# Editing an antibody Fv against a Streptomyces BON domain-containing protein

Target sequence: MNADESEYRIARFRDRLAREDVAELGVRVEARGETVLLTGTLPTADRRDEILRLADTELAGIPIRADLLIACADPPERSEDLS

Starting Fv: VH: QVQLQESGPGLVKPSETLSLTCTVSGGSISSSLLRWGWIRQPPGKGLEWIGSIHDVGVTLYNPSLKSRVTISVDTSKNQFSLKMNSMTAADTAVYYCARLTPLVIGNIVRLGPRPFDYWGQGTLVTVSS VL: QSALTQPPSVSGAPGQRVAISCTGSSANIGAGMPVHWYQQLPRTAPKLLIYGNDKRPSGVPDRFSGSQSGTSASLVITGLQPEDEADYFCQSFDVSTRAYVFGTGTKVTVL

Co-folded model of the target and the binder:
Amino acid sequence: MNADESEYRIARFRDRLAREDVAELGVRVEARGETVLLTGTLPTADRRDEILRLADTELAGIPIRADLLIACADPPERSEDLS
Amino acid sequence: QVQLQESGPGLVKPSETLSLTCTVSGGSISSSLLRWGWIRQPPGKGLEWIGSIHDVGVTLYNPSLKSRVTISVDTSKNQFSLKMNSMTAADTAVYYCARLTPLVIGNIVRLGPRPFDYWGQGTLVTVSS
Amino acid sequence: QSALTQPPSVSGAPGQRVAISCTGSSANIGAGMPVHWYQQLPRTAPKLLIYGNDKRPSGVPDRFSGSQSGTSASLVITGLQPEDEADYFCQSFDVSTRAYVFGTGTKVTVL
Repeated sequence: MNADESEYRIARFRDRLAREDVAELGVRVEARGETVLLTGTLPTADRRDEILRLADTELAGIPIRADLLIACADPPERSEDLS
Repeated sequence: QVQLQESGPGLVKPSETLSLTCTVSGGSISSSLLRWGWIRQPPGKGLEWIGSIHDVGVTLYNPSLKSRVTISVDTSKNQFSLKMNSMTAADTAVYYCARLTPLVIGNIVRLGPRPFDYWGQGTLVTVSS
Repeated sequence: QSALTQPPSVSGAPGQRVAISCTGSSANIGAGMPVHWYQQLPRTAPKLLIYGNDKRPSGVPDRFSGSQSGTSASLVITGLQPEDEADYFCQSFDVSTRAYVFGTGTKVTVL
């Protein structure tokens, strides 16, 4: 029962990321057992937080792990800087 | 520093509705990625999670209590609230509000399951005629 | 709801080591859900002691350590001190019920 609901909500979340009002195609959404894994690289910390907030509301009750890197050098965030 | 404070009546008659409010100070209830929760502890017993709420109103409830629990948020007052219907003597407990924070380890953010990092002092609610 | 199982009590002399087990199932700790630990001193609210299985918040002494293996977790207190006398609770999340679950609680007594 919960697995079917989870699969539906995950599918809706993937669709939401692709919709024009969000348009986030750089984030992969994978179901890993009972957990949803989000991976990708985003341009800013604000965009990362926006995507995480969307995930937190759409996937409430489903454990989420997010490994989302920030592409630019934003000192308050956990980004990689090769310069 | 973030502080949480429970308020509400300490005595509730059987079959009546408990209504508690948690006031948050030293921080905003509207902070992204935080959730706000209610936990109870019967005297001499363990902790039971009641439910949680996001500032936009998305809730998660303990399935054993869901039929009689409503959690709500008022961001303009920096408060969230608990209503629990049909109280019985078994509902006598200390009621705590608490903050749930995401788990951050390097680049990894786990939005669930969260620890409860700040707790209110608790308020005893006795259900007695 | 299901609870995580802890021993009701453990005891030790000052300076000694005590360990508190927290036994879950394949639906919680065994599903990879992290374990958090709380210390509850008499007549006080619980306080976060260990999070993410083994991380200490600022201000928690390094004599407290946590670990997780399989469906179980453990809290270890080394160099036991009189102020460590308290109740200790583990906490995780059960994916089958979608509920936060607490352990049954362990009273630590310092002899």

All structures and effects here come from computation, not experiment. Numbering is sequential along each chain; H: and L: mark heavy- and light-chain residues, and unprefixed residues are the target's.

## H:histidine 54 to tyrosine, H:asparagine 107 to glutamine

Q: H:His54 in CDR-H2 touches Thr57, and H:Asn107 in CDR-H3 touches Leu69. What consequence do these edits have for predicted binding?

A: It becomes stronger, and this candidate becomes the parent sequence. H:Tyr54 lies against Asp56 and Ala60. H:Gln107 keeps Leu69 and hydrogen-bonds to Asp67, plausibly through its longer reach. Either edit could be responsible.

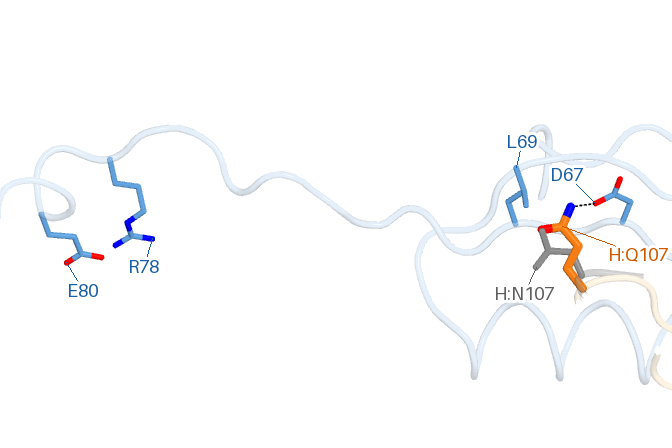
H:asparagine 107 to glutamine near Asp67 and Leu69, with old side chains gray, new ones orange and target residues blue. These views use one predicted model apiece and draw its polar contacts as dashes; the discussion ignores those that don't recur across predictions.

## H:serine 32 to asparagine, H:arginine 114 to tyrosine

Q: H:Ser32 in CDR-H1 grazes Arg53, and H:Arg114 in CDR-H3 salt-bridges Asp56. In what direction, if any, does predicted binding move?

A: Sharply downward. H:Asn32 hydrogen-bonds to Arg53 and H:Tyr114 to Asp56, but these neutral bonds probably cannot replace the charge pair.

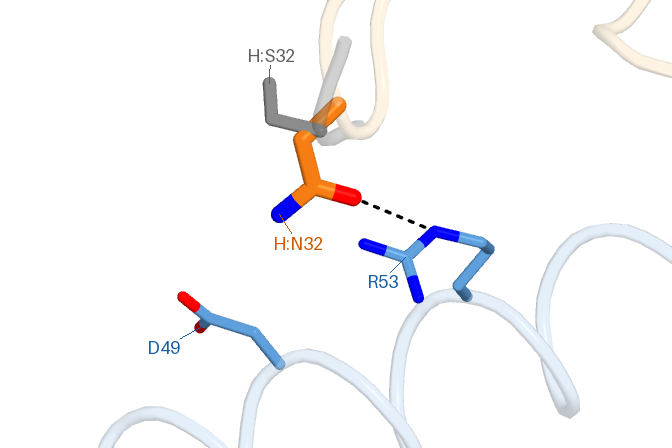
H:serine 32 to asparagine near Asp49 and Arg53.

## H:arginine 35 to serine, H:leucine 60 to tryptophan, H:glutamine 107 to isoleucine

Q: H:Arg35 in CDR-H1 salt-bridges Asp56, H:Leu60 in CDR-H2 touches Gly61, and H:Gln107 meets Asp67 and Leu69. Does this candidate gain or lose predicted affinity?

A: It loses heavily. No reliable pose emerges, so the contacts are unknown. Removing a charge partner of Asp56 is one possible cause.

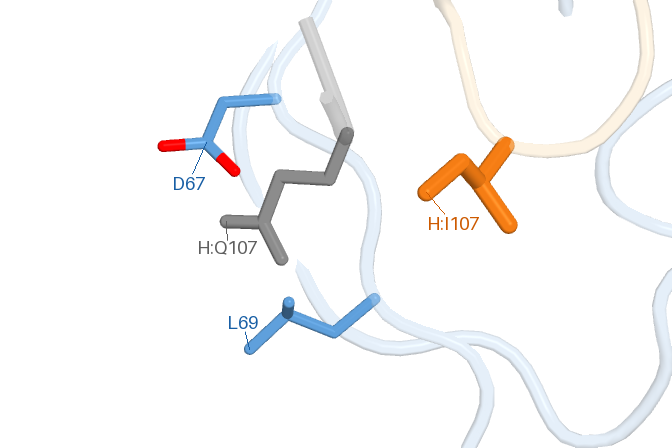
H:glutamine 107 to isoleucine, overlaid on the parent's pose near Asp67 and Leu69.

## H:tyrosine 54 to leucine, H:leucine 60 to arginine, H:glycine 112 to arginine

Q: H:Tyr54 touches Asp56 and Ala60, H:Leu60 touches Gly61, and H:Gly112 brushes Pro63. True or false: candidate and parent are predicted to bind about equally?

A: False; the candidate fares far worse. Its placement is uncertain, though two long, charged side chains may be hard to accommodate beside this small target loop.

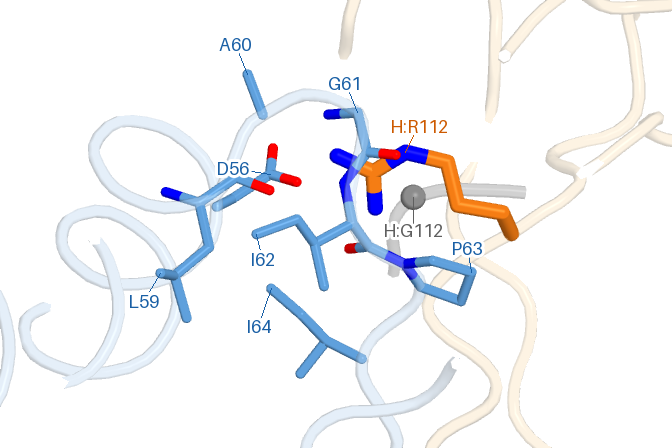
H:glycine 112 to arginine, overlaid on the parent's pose near Asp56 and Leu59 through Ile64.

## H:glutamine 107 to histidine, H:isoleucine 108 to asparagine

Q: H:Gln107 bonds to Asp67 and touches Leu69, while H:Ile108 rests against Arg65 and Asp67. How do these edits change predicted affinity?

A: They lower it. H:His107 keeps only Leu69, and polar H:Asn108 merely skims Ala66 and Asp67. A looser grip on this target strand is the likely cost.

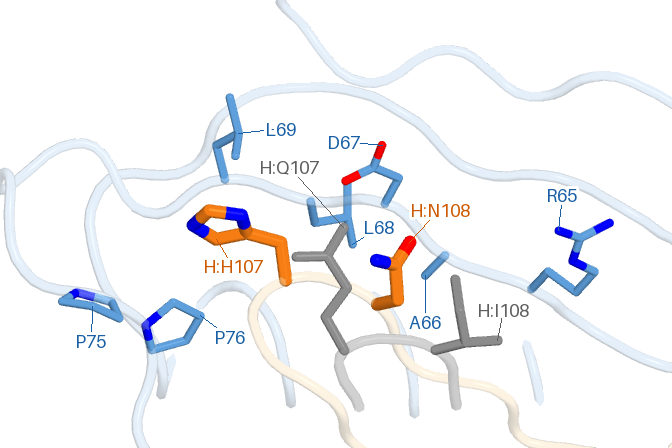
H:glutamine 107 to histidine and H:isoleucine 108 to asparagine near Arg65 through Leu69.

## H:valine 58 to asparagine, L:arginine 98 to glycine

Q: H:Val58 touches Thr57. L:Arg98 in CDR-L3 contacts Met1, Gly61 and Ile62 and hydrogen-bonds to Ser6, near the like-charged Arg9. Is predicted binding better or worse than the parent's?

A: Much worse, with no dependable pose. Glycine removes the side chain and may loosen CDR-L3, but the edits cannot be separated.

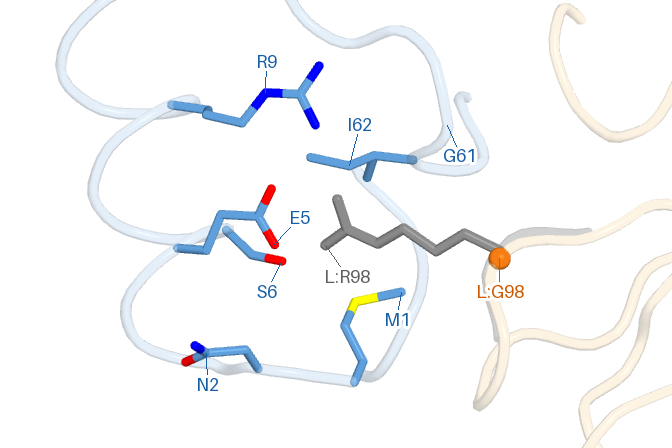
L:arginine 98 to glycine, overlaid on the parent's pose near Ser6, Arg9 and Gly61.

## H:isoleucine 108 to leucine, L:valine 95 to isoleucine, L:serine 96 to alanine

Q: H:Ile108 touches Arg65 and Asp67, L:Val95 touches Glu34, and L:Ser96 grazes Met1. What follows for predicted binding?

A: It becomes much weaker. H:Leu108 loses Arg65, L:Ile95 leaves Glu34 to brush Asn2 and Gly61, and L:Ala96 has no lasting contact. Shape seems to matter even among similar hydrophobic residues.

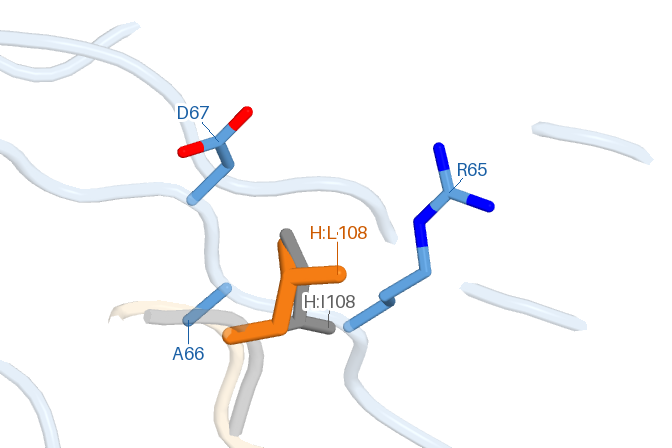
H:isoleucine 108 to leucine near Arg65, Ala66 and Asp67.

## H:arginine 110 to tyrosine, L:phenylalanine 93 to leucine

Q: H:Arg110 lies against the like-charged Arg65, and L:Phe93 touches Gly61 and Pro63. Which way, if any, does predicted binding move?

A: Upward, making this the parent sequence. H:Tyr110 both touches and hydrogen-bonds to Arg65, while L:Leu93 keeps only Pro63. Relief of charge repulsion is a plausible reason, though neither edit is tested alone.

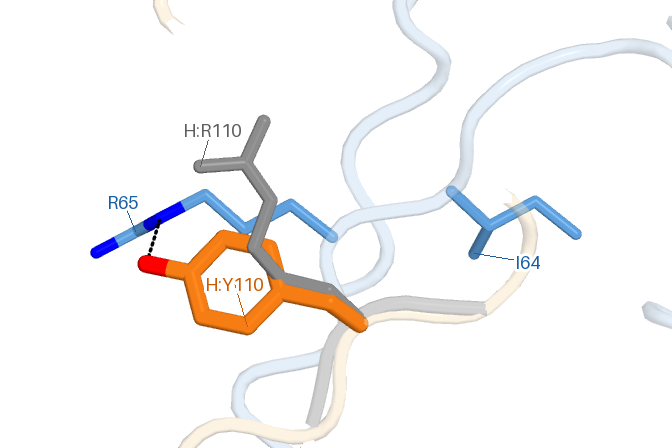
H:arginine 110 to tyrosine near Ile64 and Arg65.

## H:tyrosine 110 to tryptophan, L:serine 96 to threonine, L:arginine 98 to glutamine

Q: H:Tyr110 bonds to Arg65, and L:Ser96 makes a backbone hydrogen bond with Asn2. L:Arg98 contacts Asn2, Glu5, Ser6 and Gly61, near Arg9. Is predicted affinity gained or lost?

A: Neither, roughly, so the parent stays. H:Trp110 covers Thr35 and Arg65, L:Thr96 loses contact, and L:Gln98 hydrogen-bonds to Gly61's backbone. New contacts and less repulsion from Arg9 may offset the lost bonds, including the Glu5 salt bridge.

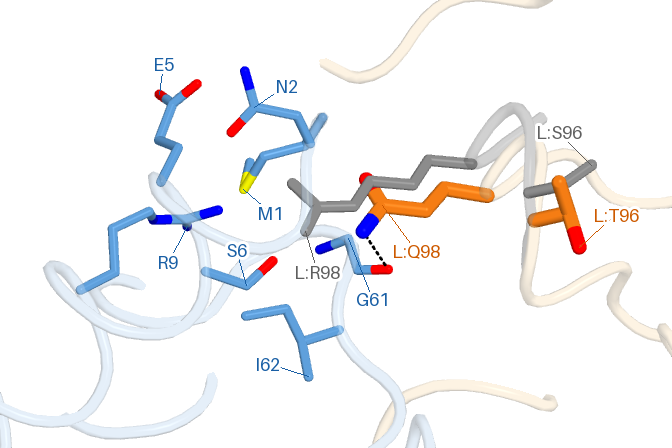
L:arginine 98 to glutamine and L:serine 96 to threonine near Asn2, Glu5, Ser6 and Gly61.

## H:leucine 60 to serine, H:tyrosine 110 to histidine

Q: H:Leu60 covers Ala60 and Gly61, and H:Tyr110 holds Arg65. True or false: predicted binding about matches the parent's?

A: False; it is far worse. The Fv docks differently, with H:Ser60 just reaching Thr57 and H:His110 making no stable contact. Both smaller, polar residues probably give up useful packing.

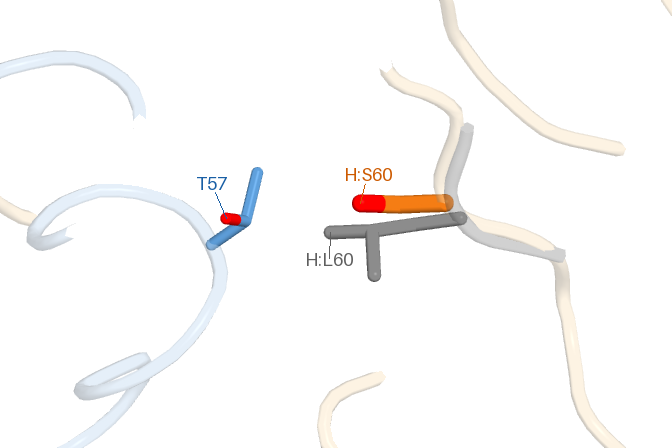
H:leucine 60 to serine near Thr57, with the parent overlaid on the new pose.

## H:leucine 60 to phenylalanine, H:isoleucine 108 to leucine, L:arginine 98 to threonine

Q: H:Leu60 touches Ala60 and Gly61, H:Ile108 touches Arg65 and Asp67, and L:Arg98 spans the target's N-terminal region and Gly61. How does predicted affinity change?

A: It falls steeply. The pose shifts: H:Phe60 meets Asp56 and Ala60, H:Leu108 keeps only Asp67, and L:Thr98 only Gly61. H:Tyr110 also loses its hydrogen bond. The bulkier ring may be displacing the Fv.

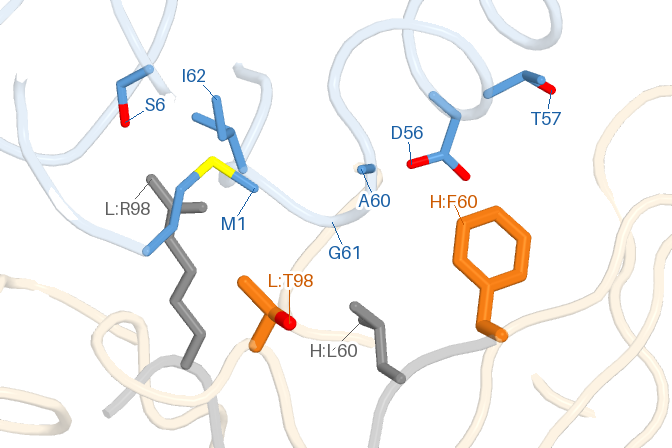
L:arginine 98 to threonine and H:leucine 60 to phenylalanine near Ser6, Asp56, Ala60 and Gly61.

## H:isoleucine 108 to valine, H:tyrosine 110 to phenylalanine

Q: Both old residues touch Arg65; H:Ile108 also meets Asp67, and H:Tyr110 supplies a hydrogen bond. Is the candidate predicted to bind better or worse?

A: Worse. Shorter H:Val108 loses Arg65, and H:Phe110 touches it without a hydroxyl to bond. Both edits probably loosen the hold on that arginine.

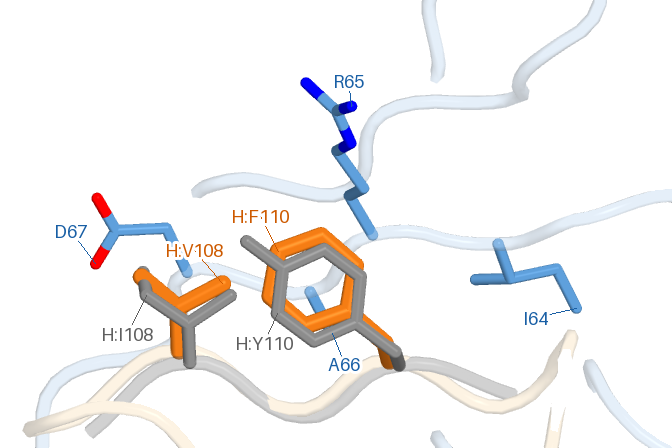
H:isoleucine 108 to valine and H:tyrosine 110 to phenylalanine near Ile64 through Asp67.

## H:tyrosine 54 to phenylalanine, H:leucine 111 to isoleucine

Q: H:Tyr54 touches Asp56 and Ala60. H:Leu111 touches Leu52, Asp56 and Ile64, pairing backbones with the last. What consequence do the edits have for predicted binding?

A: Essentially none, and the parent stays. H:Phe54 loses Ala60 and H:Ile111 loses Leu52. The backbone bond survives and H:Asp55 gains a salt bridge to Arg53, which may compensate.

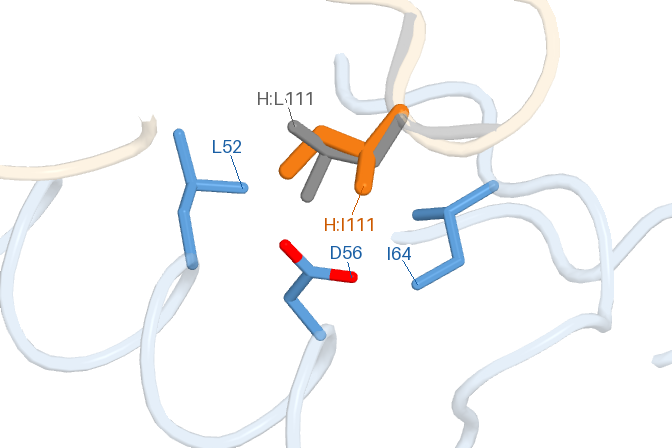
H:leucine 111 to isoleucine near Leu52, Asp56 and Ile64.

## H:tyrosine 54 to histidine, H:glutamine 107 to isoleucine, H:arginine 114 to histidine

Q: H:Tyr54 touches Asp56 and Ala60, H:Gln107 meets Asp67 and Leu69, and H:Arg114 salt-bridges Asp56. In what direction, if any, does predicted binding go?

A: Downward. H:His54 moves to Arg53, H:Ile107 keeps only Leu69, and H:His114 lets go of Asp56. As with tyrosine at that position, the missing salt bridge is a likely contributor.

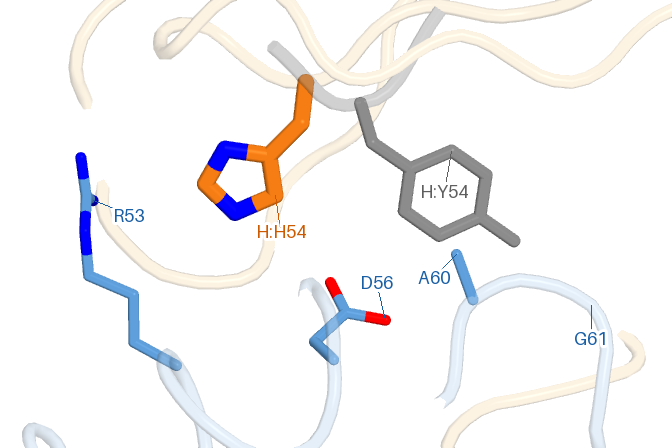
H:tyrosine 54 to histidine near Arg53, Asp56, Ala60 and Gly61.

## H:tyrosine 54 to histidine, H:valine 58 to threonine, H:valine 109 to isoleucine

Q: H:Tyr54 touches Asp56 and Ala60, and H:Val58 skims Thr57 and Ala60. H:Val109 touches Leu52 and pairs backbones with Ala66. Does this candidate gain or lose predicted affinity?

A: It gains, and becomes the parent sequence. H:Ile109 keeps both contacts and adds Arg48, H:His54 meets Arg53 and Asp56, and H:Thr58 remains peripheral. H:Arg35 regains a hydrogen bond to Asp56's backbone. Fuller packing against the helix may explain the gain, though no edit is isolated.

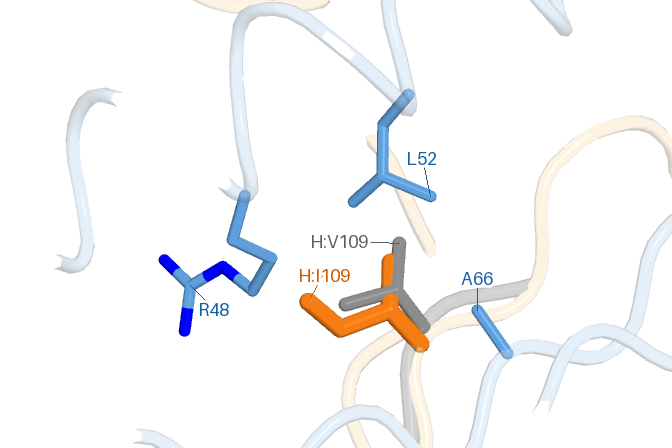
H:valine 109 to isoleucine near Arg48, Leu52 and Ala66.

## H:arginine 35 to phenylalanine, H:threonine 58 to isoleucine, H:isoleucine 108 to leucine

Q: H:Arg35 grips Asp56, H:Thr58 grazes Thr57 and Ala60, and H:Ile108 touches Arg65 and Asp67. True or false: candidate and parent are predicted to bind about equally?

A: False; the candidate fares worse. H:Ile58 settles against Thr57, but H:Phe35 only brushes Asp56, H:Leu111 loses it, and H:Leu108 again loses Arg65. The added hydrophobic contact apparently cannot cover these losses.

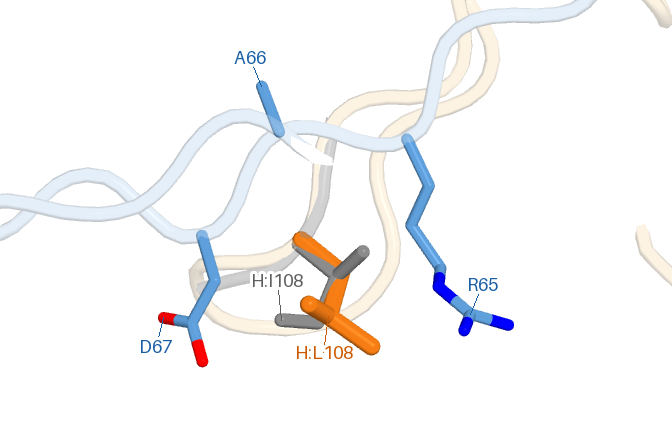
H:isoleucine 108 to leucine near Arg65, Ala66 and Asp67.

## What this target wants from a binder

The best design carries H:Thr58, H:Gln107, H:Ile109, H:Tyr110 and L:Leu93, with H:His54 restored. It is predicted to bind far better than the start, with a confidently modelled interface.

Final Fv: VH: QVQLQESGPGLVKPSETLSLTCTVSGGSISSSLLRWGWIRQPPGKGLEWIGSIHDVGTTLYNPSLKSRVTISVDTSKNQFSLKMNSMTAADTAVYYCARLTPLVIGQIIYLGPRPFDYWGQGTLVTVSS VL: QSALTQPPSVSGAPGQRVAISCTGSSANIGAGMPVHWYQQLPRTAPKLLIYGNDKRPSGVPDRFSGSQSGTSASLVITGLQPEDEADYFCQSLDVSTRAYVFGTGTKVTVL

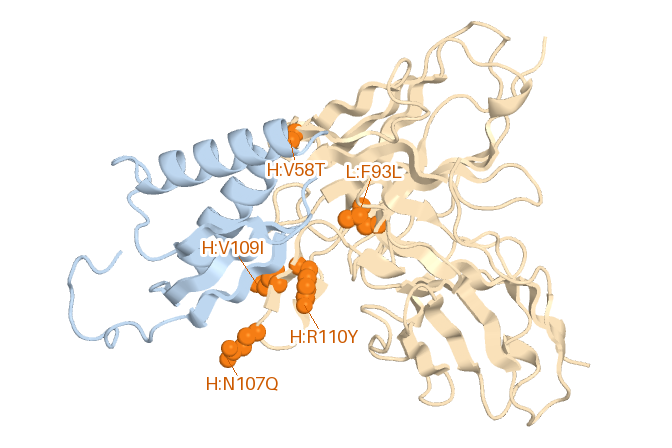
The final complex, with the target pale blue, the binder pale orange and side chains that differ from the start as orange spheres.

The predictions favor a CDR-H3 that pairs backbones with Ile64 and Ala66 through H:Leu111 and H:Ile109, whose hydrophobic side chains cover Leu52. They favor positive charges from both H:Arg35 and H:Arg114 at Asp56. Arg65 suits H:Ile108 alongside a large neutral ring, tyrosine or perhaps tryptophan, at H:110. The Ala60 to Pro63 loop suits medium hydrophobic residues: H:Leu60, L:Met33 and L:Leu93.

H:Gln107 covers Leu69, although its Asp67 bond is absent from the final model. H:54 accepts several rings, and L:98 appears to prefer a long polar side chain.

The predictions argue against removing either arginine at Asp56, placing a positive charge against Arg65, or replacing H:Leu60 or H:Ile108, even conservatively. Every candidate combines edits, so these preferences remain inferences.